Designing a minibinder against ribonuclease H

The target is a ribonuclease H from the Parcubacteria group, a member of the enzyme family that cleaves RNA in RNA–DNA hybrids.

Target sequence: MIALYTDGGARGNPGIAGAGVHIQNEESETIEDCSKALGTATNNEAEYHAVILGLSRLIERYGGALTGMQVELKLDSELIGRQLIGTYRVKSPRLRALYNEVTRLRHSVPLLTITTIPREENKIADKLANKAMDGQK

Starting binder: MLSVKELKRLLIELIKEAKAEGKTAEEFEEDLEALLKKYGYDDGDISDFAYEIMEALERDDEEDYEESFEHFIDHLERLRRRR

In silico complex, binder last:
Amino acid sequence: MIALYTDGGARGNPGIAGAGVHIQNEESETIEDCSKALGTATNNEAEYHAVILGLSRLIERYGGALTGMQVELKLDSELIGRQLIGTYRVKSPRLRALYNEVTRLRHSVPLLTITTIPREENKIADKLANKAMDGQK
Amino acid sequence: MLSVKELKRLLIELIKEAKAEGKTAEEFEEDLEALLKKYGYDDGDISDFAYEIMEALERDDEEDYEESFEHFIDHLERLRRRR
């Protein structure tokens, strides 16, 4: 079982944005940390980009083996979490496009569960997102 | 702590003021956070919901506005119940 922690943020809304991803095995050992500079984005857009980054990294790392692996996506955004779970509809054109990209990637991760976690439990992904924001010119 | 009906009324009034005054989503977010703190709501997700409401209004997207408004009220109701 894989834990996929994601976090996105922006300085300003919209503002300089970054995505952070922290991937753990069942023993809480780090499998992979990564981050991505996003240019200018809103907080909500950055959160989606972090999910896309995390799922993309798992797909690249594991390929077809991923279809038999349990993955728990952990994020700290209530809005994005409920959109991905399906209890909130996504009507914003910008967020809808990102939601659709996540949906395509989820096809490769059929045993995905989504959990909204407290911000205090997402510190590593937060740090990675901030690192990406700090590194932009 | 406000009833759901009163929360809806205050939010509608604040949105109307923001639109009439030409406020940005960020300005609305700040006003909303200040107002809700006065009534005991202090949550890190409020700005994310507020942004989607104002962005939908700026695009004149009634369907997105209605969905975003409902999602925000649902979130505030969950905050009420956690006590």
């Amino acid at each position: 079982m894989i834990a996929l922690y994601t976090d996105g943020g922006a300085r300003g809304n919209p503002g300089i944005a970054g995505a952070g991803v922290h991937i753990q095995n069942e023993e809480s050992e780090t499998i992979e940390d990564c981050s991505k500079a996003l240019g200018t984005a809103t907080n909500n857009e950055a959160e989606y980009h972090a999910v896309i980054l995390g799922l993309s990294r798992l797909i690249e790392r594991y390929g077809g083996a991923l279809t038999g692996m349990q993955v728990e996506l952990k994020l700290d955004s209530e809005l994005i979490g409920r959109q991905l779970i399906g209890t909130y509809r996504v009507k914003s054109p910008r967020l809808r496009a990102l939601y659709n990209e996540v949906t395509r990637l989820r096809h490769s991760v059929p045993l995905l569960t989504i959990t909204t976690i407290p911000r205090e439990e997402n510190k590593i992904a937060d740090k990675l997102a901030n690192k990406a924001m700090d590194g932009q010119k | 702590m406000l009833s759901v009906k009163e929360l809806k009324r205050l939010l509608i009034e604040l949105i109307k003021e923001a639109k009439a005054e030409g406020k940005t989503a960020e300005e609305f977010e700040e006003d909303l956070e200040a107002l809700l703190k006065k009534y005991g709501y202090d949550d890190g997700d409020i700005s994310d919901f507020a942004y989607e409401i104002m962005e939908a209004l700026e695009r004149d997207d009634e369907e997105d506005y209605e969905e975003s408004f409902e999602h925000f009220i649902d979130h505030l109701e969950r905050l009420r119940r956690r006590r």

The site spans helices and loops of the target. It includes a polar patch (N13, T42, N43, N44), the acids D76 and E78, hydrophobic L79 and L95, a loop bearing Y88, R89 and K91, and basic R82 and R119. The 83-residue binder meets it mainly with helices 3 and 4.

All structures and changes in binding here are computed, not measured. Each variant is compared with the template, the best design so far, and every change is in the binder.

The first variant combines E to D at position 63, H to N at 71 and R to M at 78. By the model's reckoning, it is a far weaker binder than the template. It has no reliable placement on the target. In the template, E63 forms a salt bridge with target K91, H71 hydrogen-bonds to target Y88, and R78 bonds to target E78 and Y88. Methionine cannot replace arginine's charge, though any of the changes could be responsible.

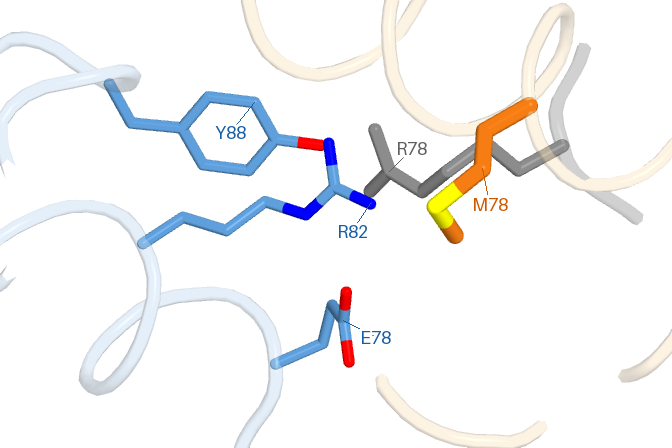
R to M at position 78 near target E78, R82 and Y88, with the old side chain gray, the new one orange and target residues blue. Throughout, dashed lines are the polar contacts of just the one model drawn; the text counts only contacts that most of the models share.

Next come F to I at position 49, E to D at 63 and R to L at 78. Predicted binding versus the template: far weaker. The model cannot dock this variant with confidence. The ring of F49 lies against target E78, L79 and Y88, a surface that isoleucine may cover less well, and position 78 again loses its charge.

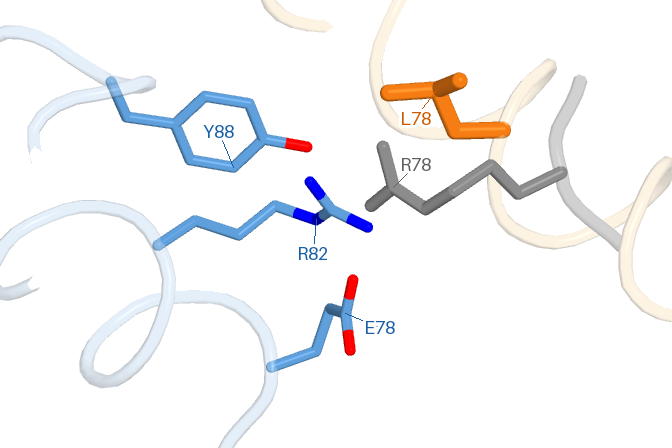
R to L at position 78, laid onto the template's pose, near target E78, R82 and Y88.

A variant with D to S at position 45, D to E at 48 and E to H at 63 is likely to bind far less avidly than the template. Its position is unresolved. The changes remove the acids paired with target R119 and K91, and lengthen D48, which fits against target N44 with a backbone hydrogen bond.

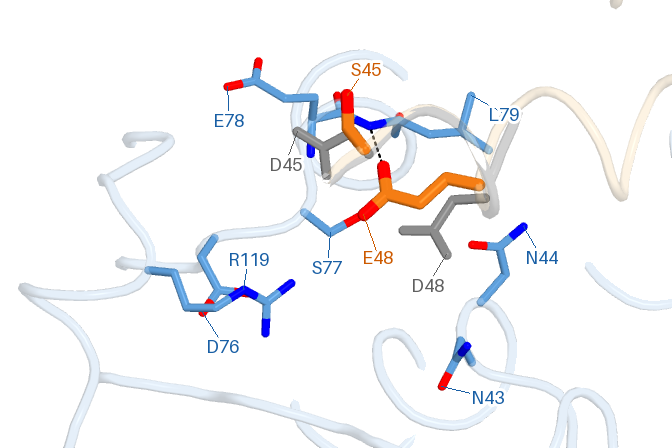
D to E at position 48 and D to S at 45 near target N44, E78 and R119.

Changing E to D at position 55, E to Q at 63 and D to E at 74 is predicted to weaken binding. Position 55 still only grazes target S92, and E74 keeps the hydrogen bond to target Y88. Neutral Q63, however, loses the salt bridge to target K91, a plausible cause. Binder F49 also slips away from target E78 and Y88.

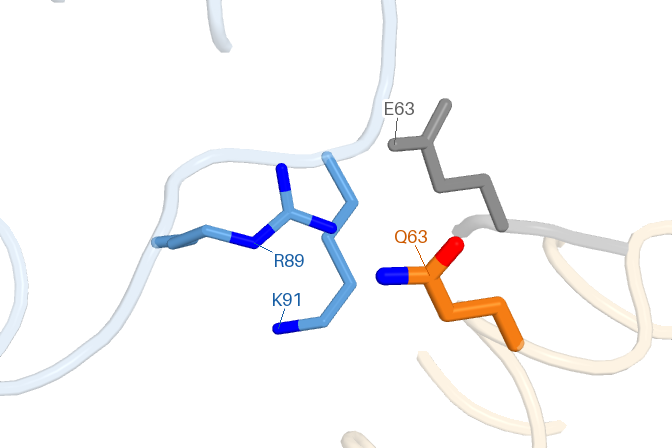
E to Q at position 63 near target R89 and K91.

With D to L at position 48, H to A at 75 and R to Y at 78, the model reckons the variant a far weaker binder. No dependable complex emerges. Leucine puts a hydrocarbon beside polar target N44, while alanine and tyrosine give up, respectively, the bulk and the charge that met target E78.

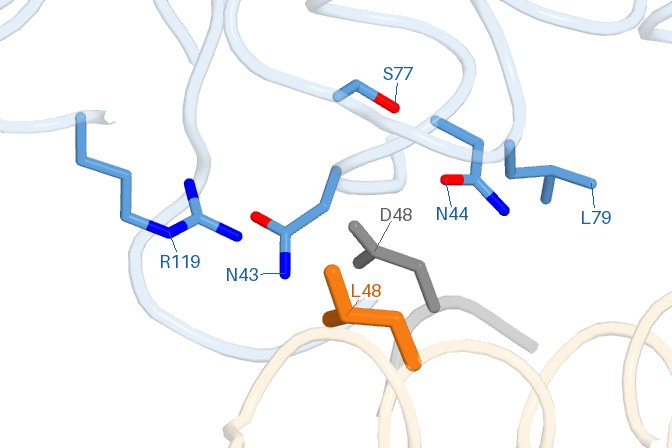
D to L at position 48, laid onto the template's pose, near target N43, N44 and S77.

Consider D to N at position 48, F to M at 49 and H to E at 71. Computed binding against the template: far weaker. The docking is uncertain. Both rings that rested on target Y88 are gone, along with the charge beside target N44, and these effects cannot be separated.

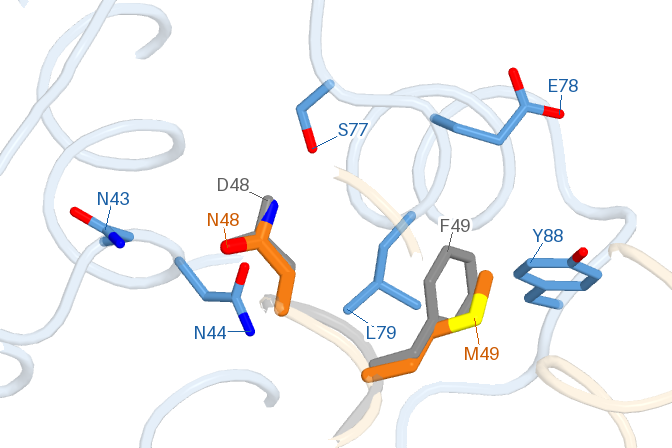
D to N at position 48 and F to M at 49, laid onto the template's pose, near target N44, L79 and Y88.

The variant carrying G to P at position 44, R to K at 59 and E to L at 63 is expected to bind far less avidly. It finds no convincing pose. In the template, G44 makes a backbone hydrogen bond to target R119, and R59 leans on target P93. Leucine at 63 cannot pair with the charge of target K91, which may contribute.

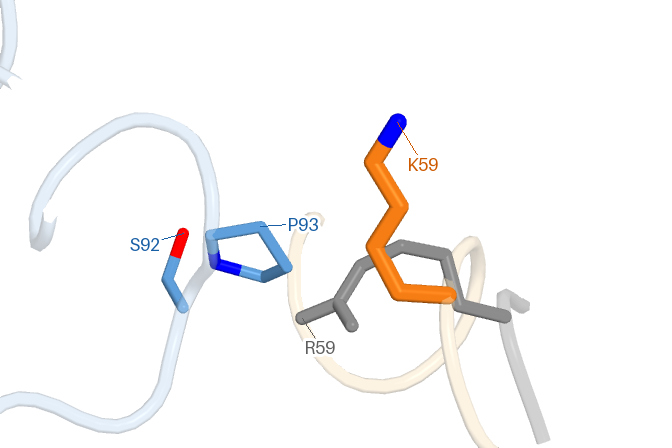
R to K at position 59 near target S92 and P93.

Introducing D to P at position 45, E to L at 63 and E to Y at 67 greatly weakens predicted binding. Again the model cannot place the binder reliably. All the replaced residues are acids facing basic target residues: D45 meets R119, E63 meets K91, and E67 meets R89 and K91. Poorer charge matching is a reasonable inference.

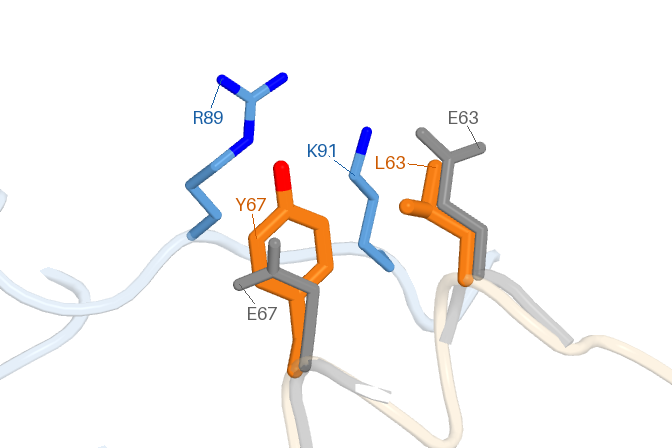
E to Y at position 67 and E to L at 63, laid onto the template's pose, near target R89 and K91.

Another variant has G to R at position 44, D to N at 45 and H to F at 75. By the model's reckoning, it is a far stronger binder. R44 trades glycine's hydrogen bond for a salt bridge with target D76, and lies along target R119 despite their like charges. N45 gives up the salt bridge to R119 but hydrogen-bonds to the backbone of target E78; removing an acid beside that glutamate may also ease repulsion. F75 rests on E78 as histidine did. No change can be credited alone, and all three enter the new template.

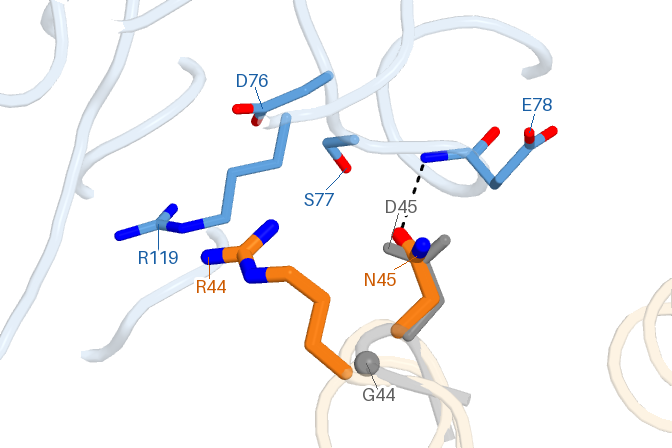
D to N at position 45 and G to R at 44 near target D76, E78 and R119.

Now take E to R at position 29, R to K at 59 and H to F at 71. Predicted binding relative to the new template: far weaker. Position 29 loses a hydrogen bond to target N13, and position 59 leaves target P93. F71 touches target R82 and Y88 without histidine's hydrogen bond. The whole binder shifts, pulling D48 off target N44.

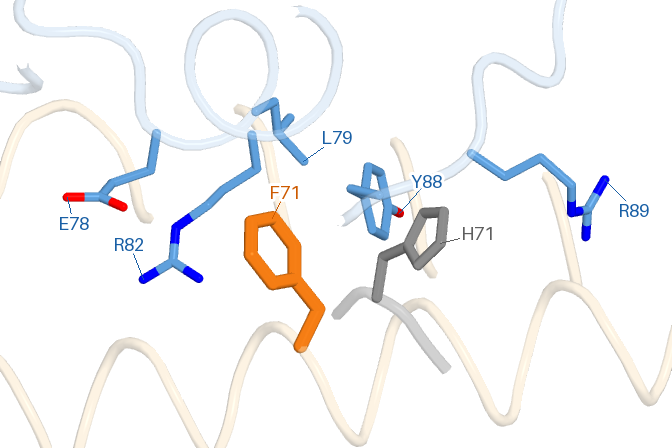
H to F at position 71 near target R82, Y88 and R89.

A variant with R to K at position 44, D to M at 48 and F to W at 49 is likely to bind far less avidly. K44 forms salt bridges with target D7, E47 and D76, and M48 spreads over the surface around target N44. Yet M48 loses a hydrogen bond to target N43, W49 no longer meets target E78, and binder E52 and E63 part from target L95 and K91. Local gains may come at the expense of the wider fit.

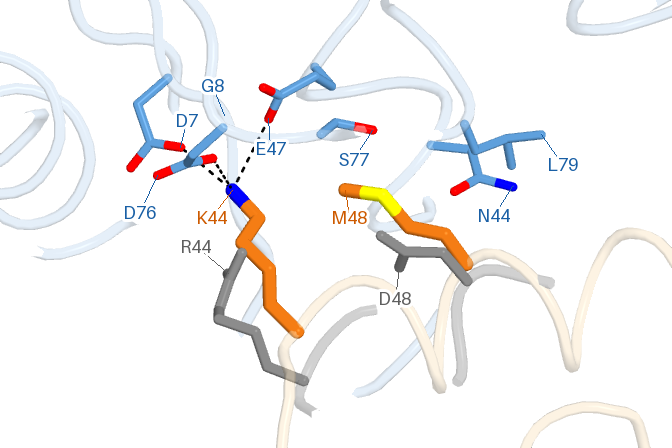
D to M at position 48 and R to K at 44 near target D7, N44, E47 and D76.

Changing R to P at position 44, H to E at 71 and F to M at 75 leaves predicted binding about as it is. P44 still touches target R119 but loses the salt bridge to target D76, and M75 scarcely reaches target E78. In possible compensation, E71 pairs with target K91 and binder D64 with target R89. Thus P44 and E71, each seen earlier in a much weaker variant, can be tolerated in this setting. The template is retained.

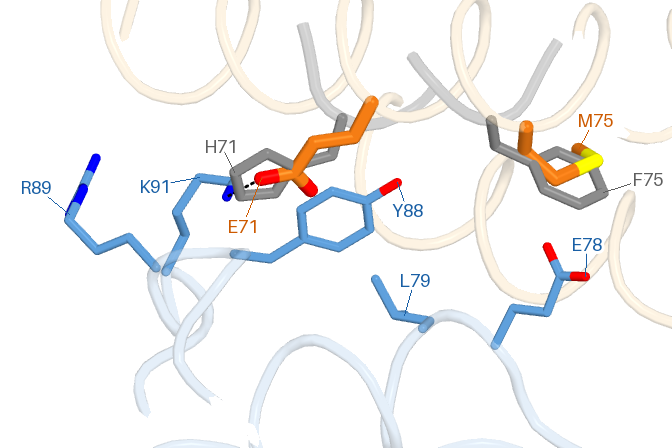
H to E at position 71 and F to M at 75 near target E78, Y88 and K91.

With N to Y at position 45, Y to T at 51 and D to Y at 64, the variant is modelled as a far weaker binder. Each new side chain finds hydrogen bonds on the target: Y45 to D76, T51 to N13 and N43, and Y64 to S92. But position 45 leaves target E78, binder R78 loses its salt bridge there, and the ring covering target N13 and T42 is gone. These losses apparently outweigh the new bonds.

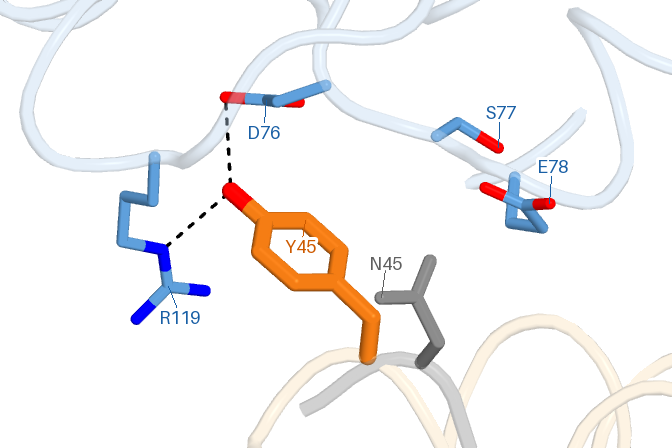
N to Y at position 45 near target D76, E78 and R119.

Next are A to F at position 25, E to D at 55 and H to Y at 71. Computed binding versus the template: stronger. F25, on helix 2, reaches target N13, where alanine made no lasting contact. Y71 stays against target Y88 and hydrogen-bonds to the backbone of target R89, while D55 only brushes target S92. The new rings are plausible contributors, though neither is tested alone. All three changes pass into the template.

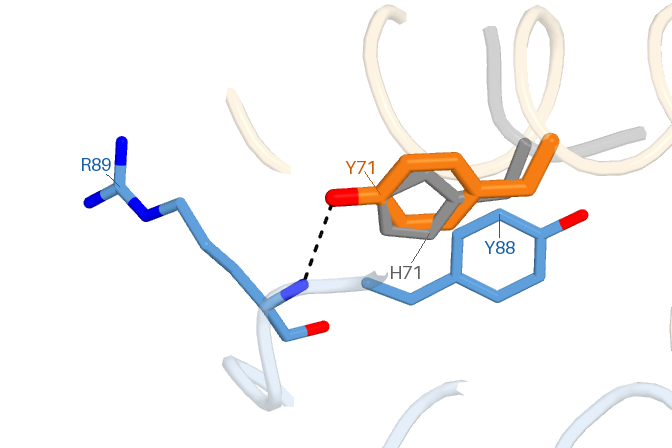
H to Y at position 71 near target Y88 and R89.

The variant with F to N at position 49, Y to N at 51 and R to V at 82 is expected to bind far less avidly than this template. No trustworthy pose results. Small amides replace the rings covering target L79 and Y88 on one side and N13 and T42 on the other. Valine also removes the salt bridge from binder R82 to target E78.

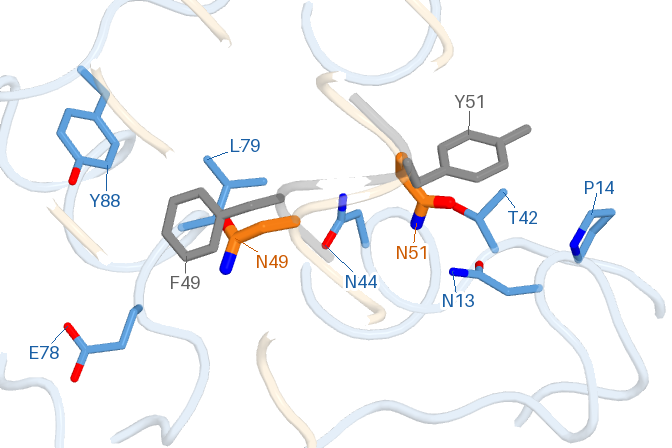
Y to N at position 51 and F to N at 49, laid onto the template's pose, near target N13, T42, L79 and Y88.

Making R to A at position 44, Y to L at 51 and R to H at 82 weakens modelled binding. A44 hardly reaches target R119, L51 keeps target T42 but loses N13, and H82 no longer engages target E78. Each replacement is smaller, and the thinner interface probably explains the decline.

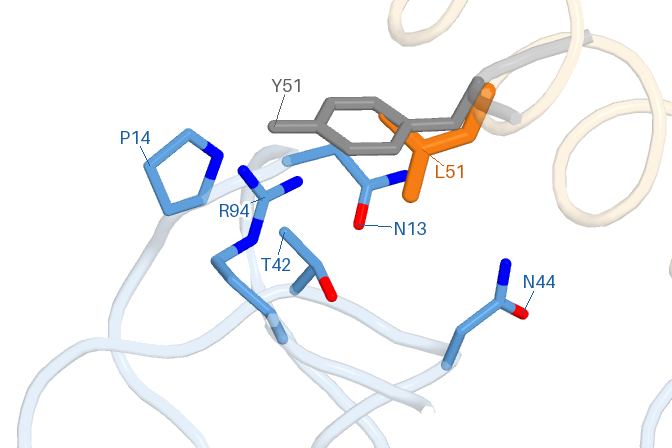
Y to L at position 51 near target N13 and T42.

For E to M at position 52, E to P at 63 and E to D at 67, the model predicts a far weaker binder. The binding geometry is unresolved. In the template, E52 hydrogen-bonds to target N44 while touching L79 and L95, a double role that methionine cannot readily fill. E63 pairs with target R89 and K91, and E67 with R89. Proline removes one charge, and aspartate shortens the other's reach.

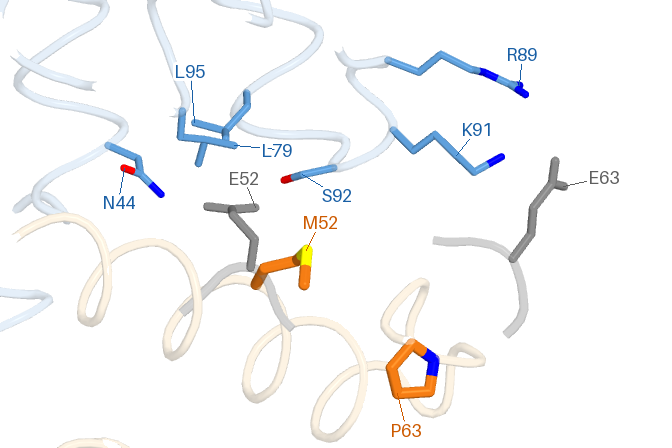
E to M at position 52 and E to P at 63, laid onto the template's pose, near target N44, R89, K91 and L95.

Then come D to P at position 48, E to Q at 67 and F to E at 75. Predicted binding against the template: far weaker. The model offers no secure placement. Proline may distort helix 3 where it meets target N44, glutamine forfeits the salt bridge to target R89, and E75 would set a negative charge against target E78.

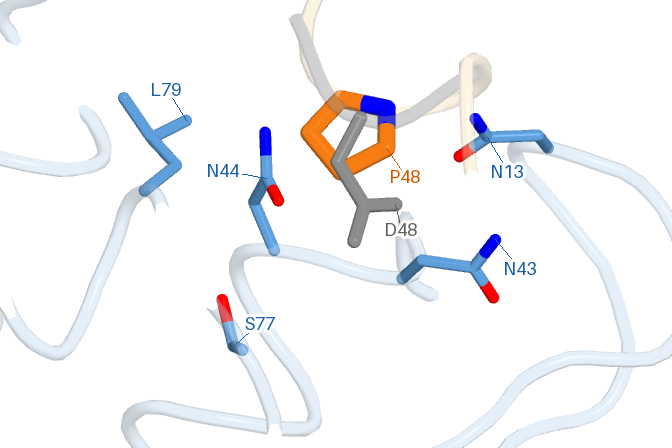
D to P at position 48, laid onto the template's pose, near target N43, N44 and L79.

The best design overall therefore carries F25, R44, N45, D55, Y71 and F75. It is predicted to bind far more strongly than the starting binder, with a confidently modelled interface.

Final binder: MLSVKELKRLLIELIKEAKAEGKTFEEFEEDLEALLKKYGYDDRNISDFAYEIMDALERDDEEDYEESFEYFIDFLERLRRRR

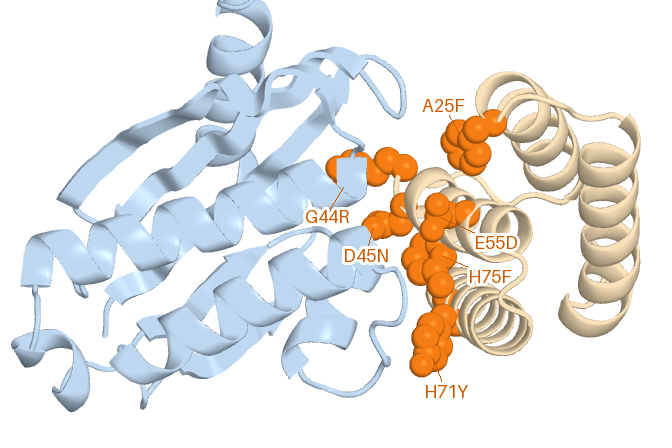
The whole final complex, with the target pale blue, the binder pale orange and the side chains that differ from the start as orange spheres.

Because changes always came in groups, the preferences at single positions remain inferences. The predictions favor a core of D48 and E52 against target N44, with F49 over target L79 and Y88. They favor aromatic rings at 51 and 25 around target N13, and at 71 a side chain that both touches target Y88 and makes a polar bond to its loop, as tyrosine does.

Around target E78, they favor neutral N45 and F75 together with arginines at 78 and 82. Target R89 and K91 are best met by glutamates at 63 and 67. Position 44 appears more flexible, with arginine or proline able to lie against target R119.

The predictions argue against replacing D48, F49, Y51, E63 or R78, even with close relatives where those were tried. They also discourage adding acid beside target E78, putting proline in the contact helices, and gaining local bonds at the cost of contacts across the rest of the site.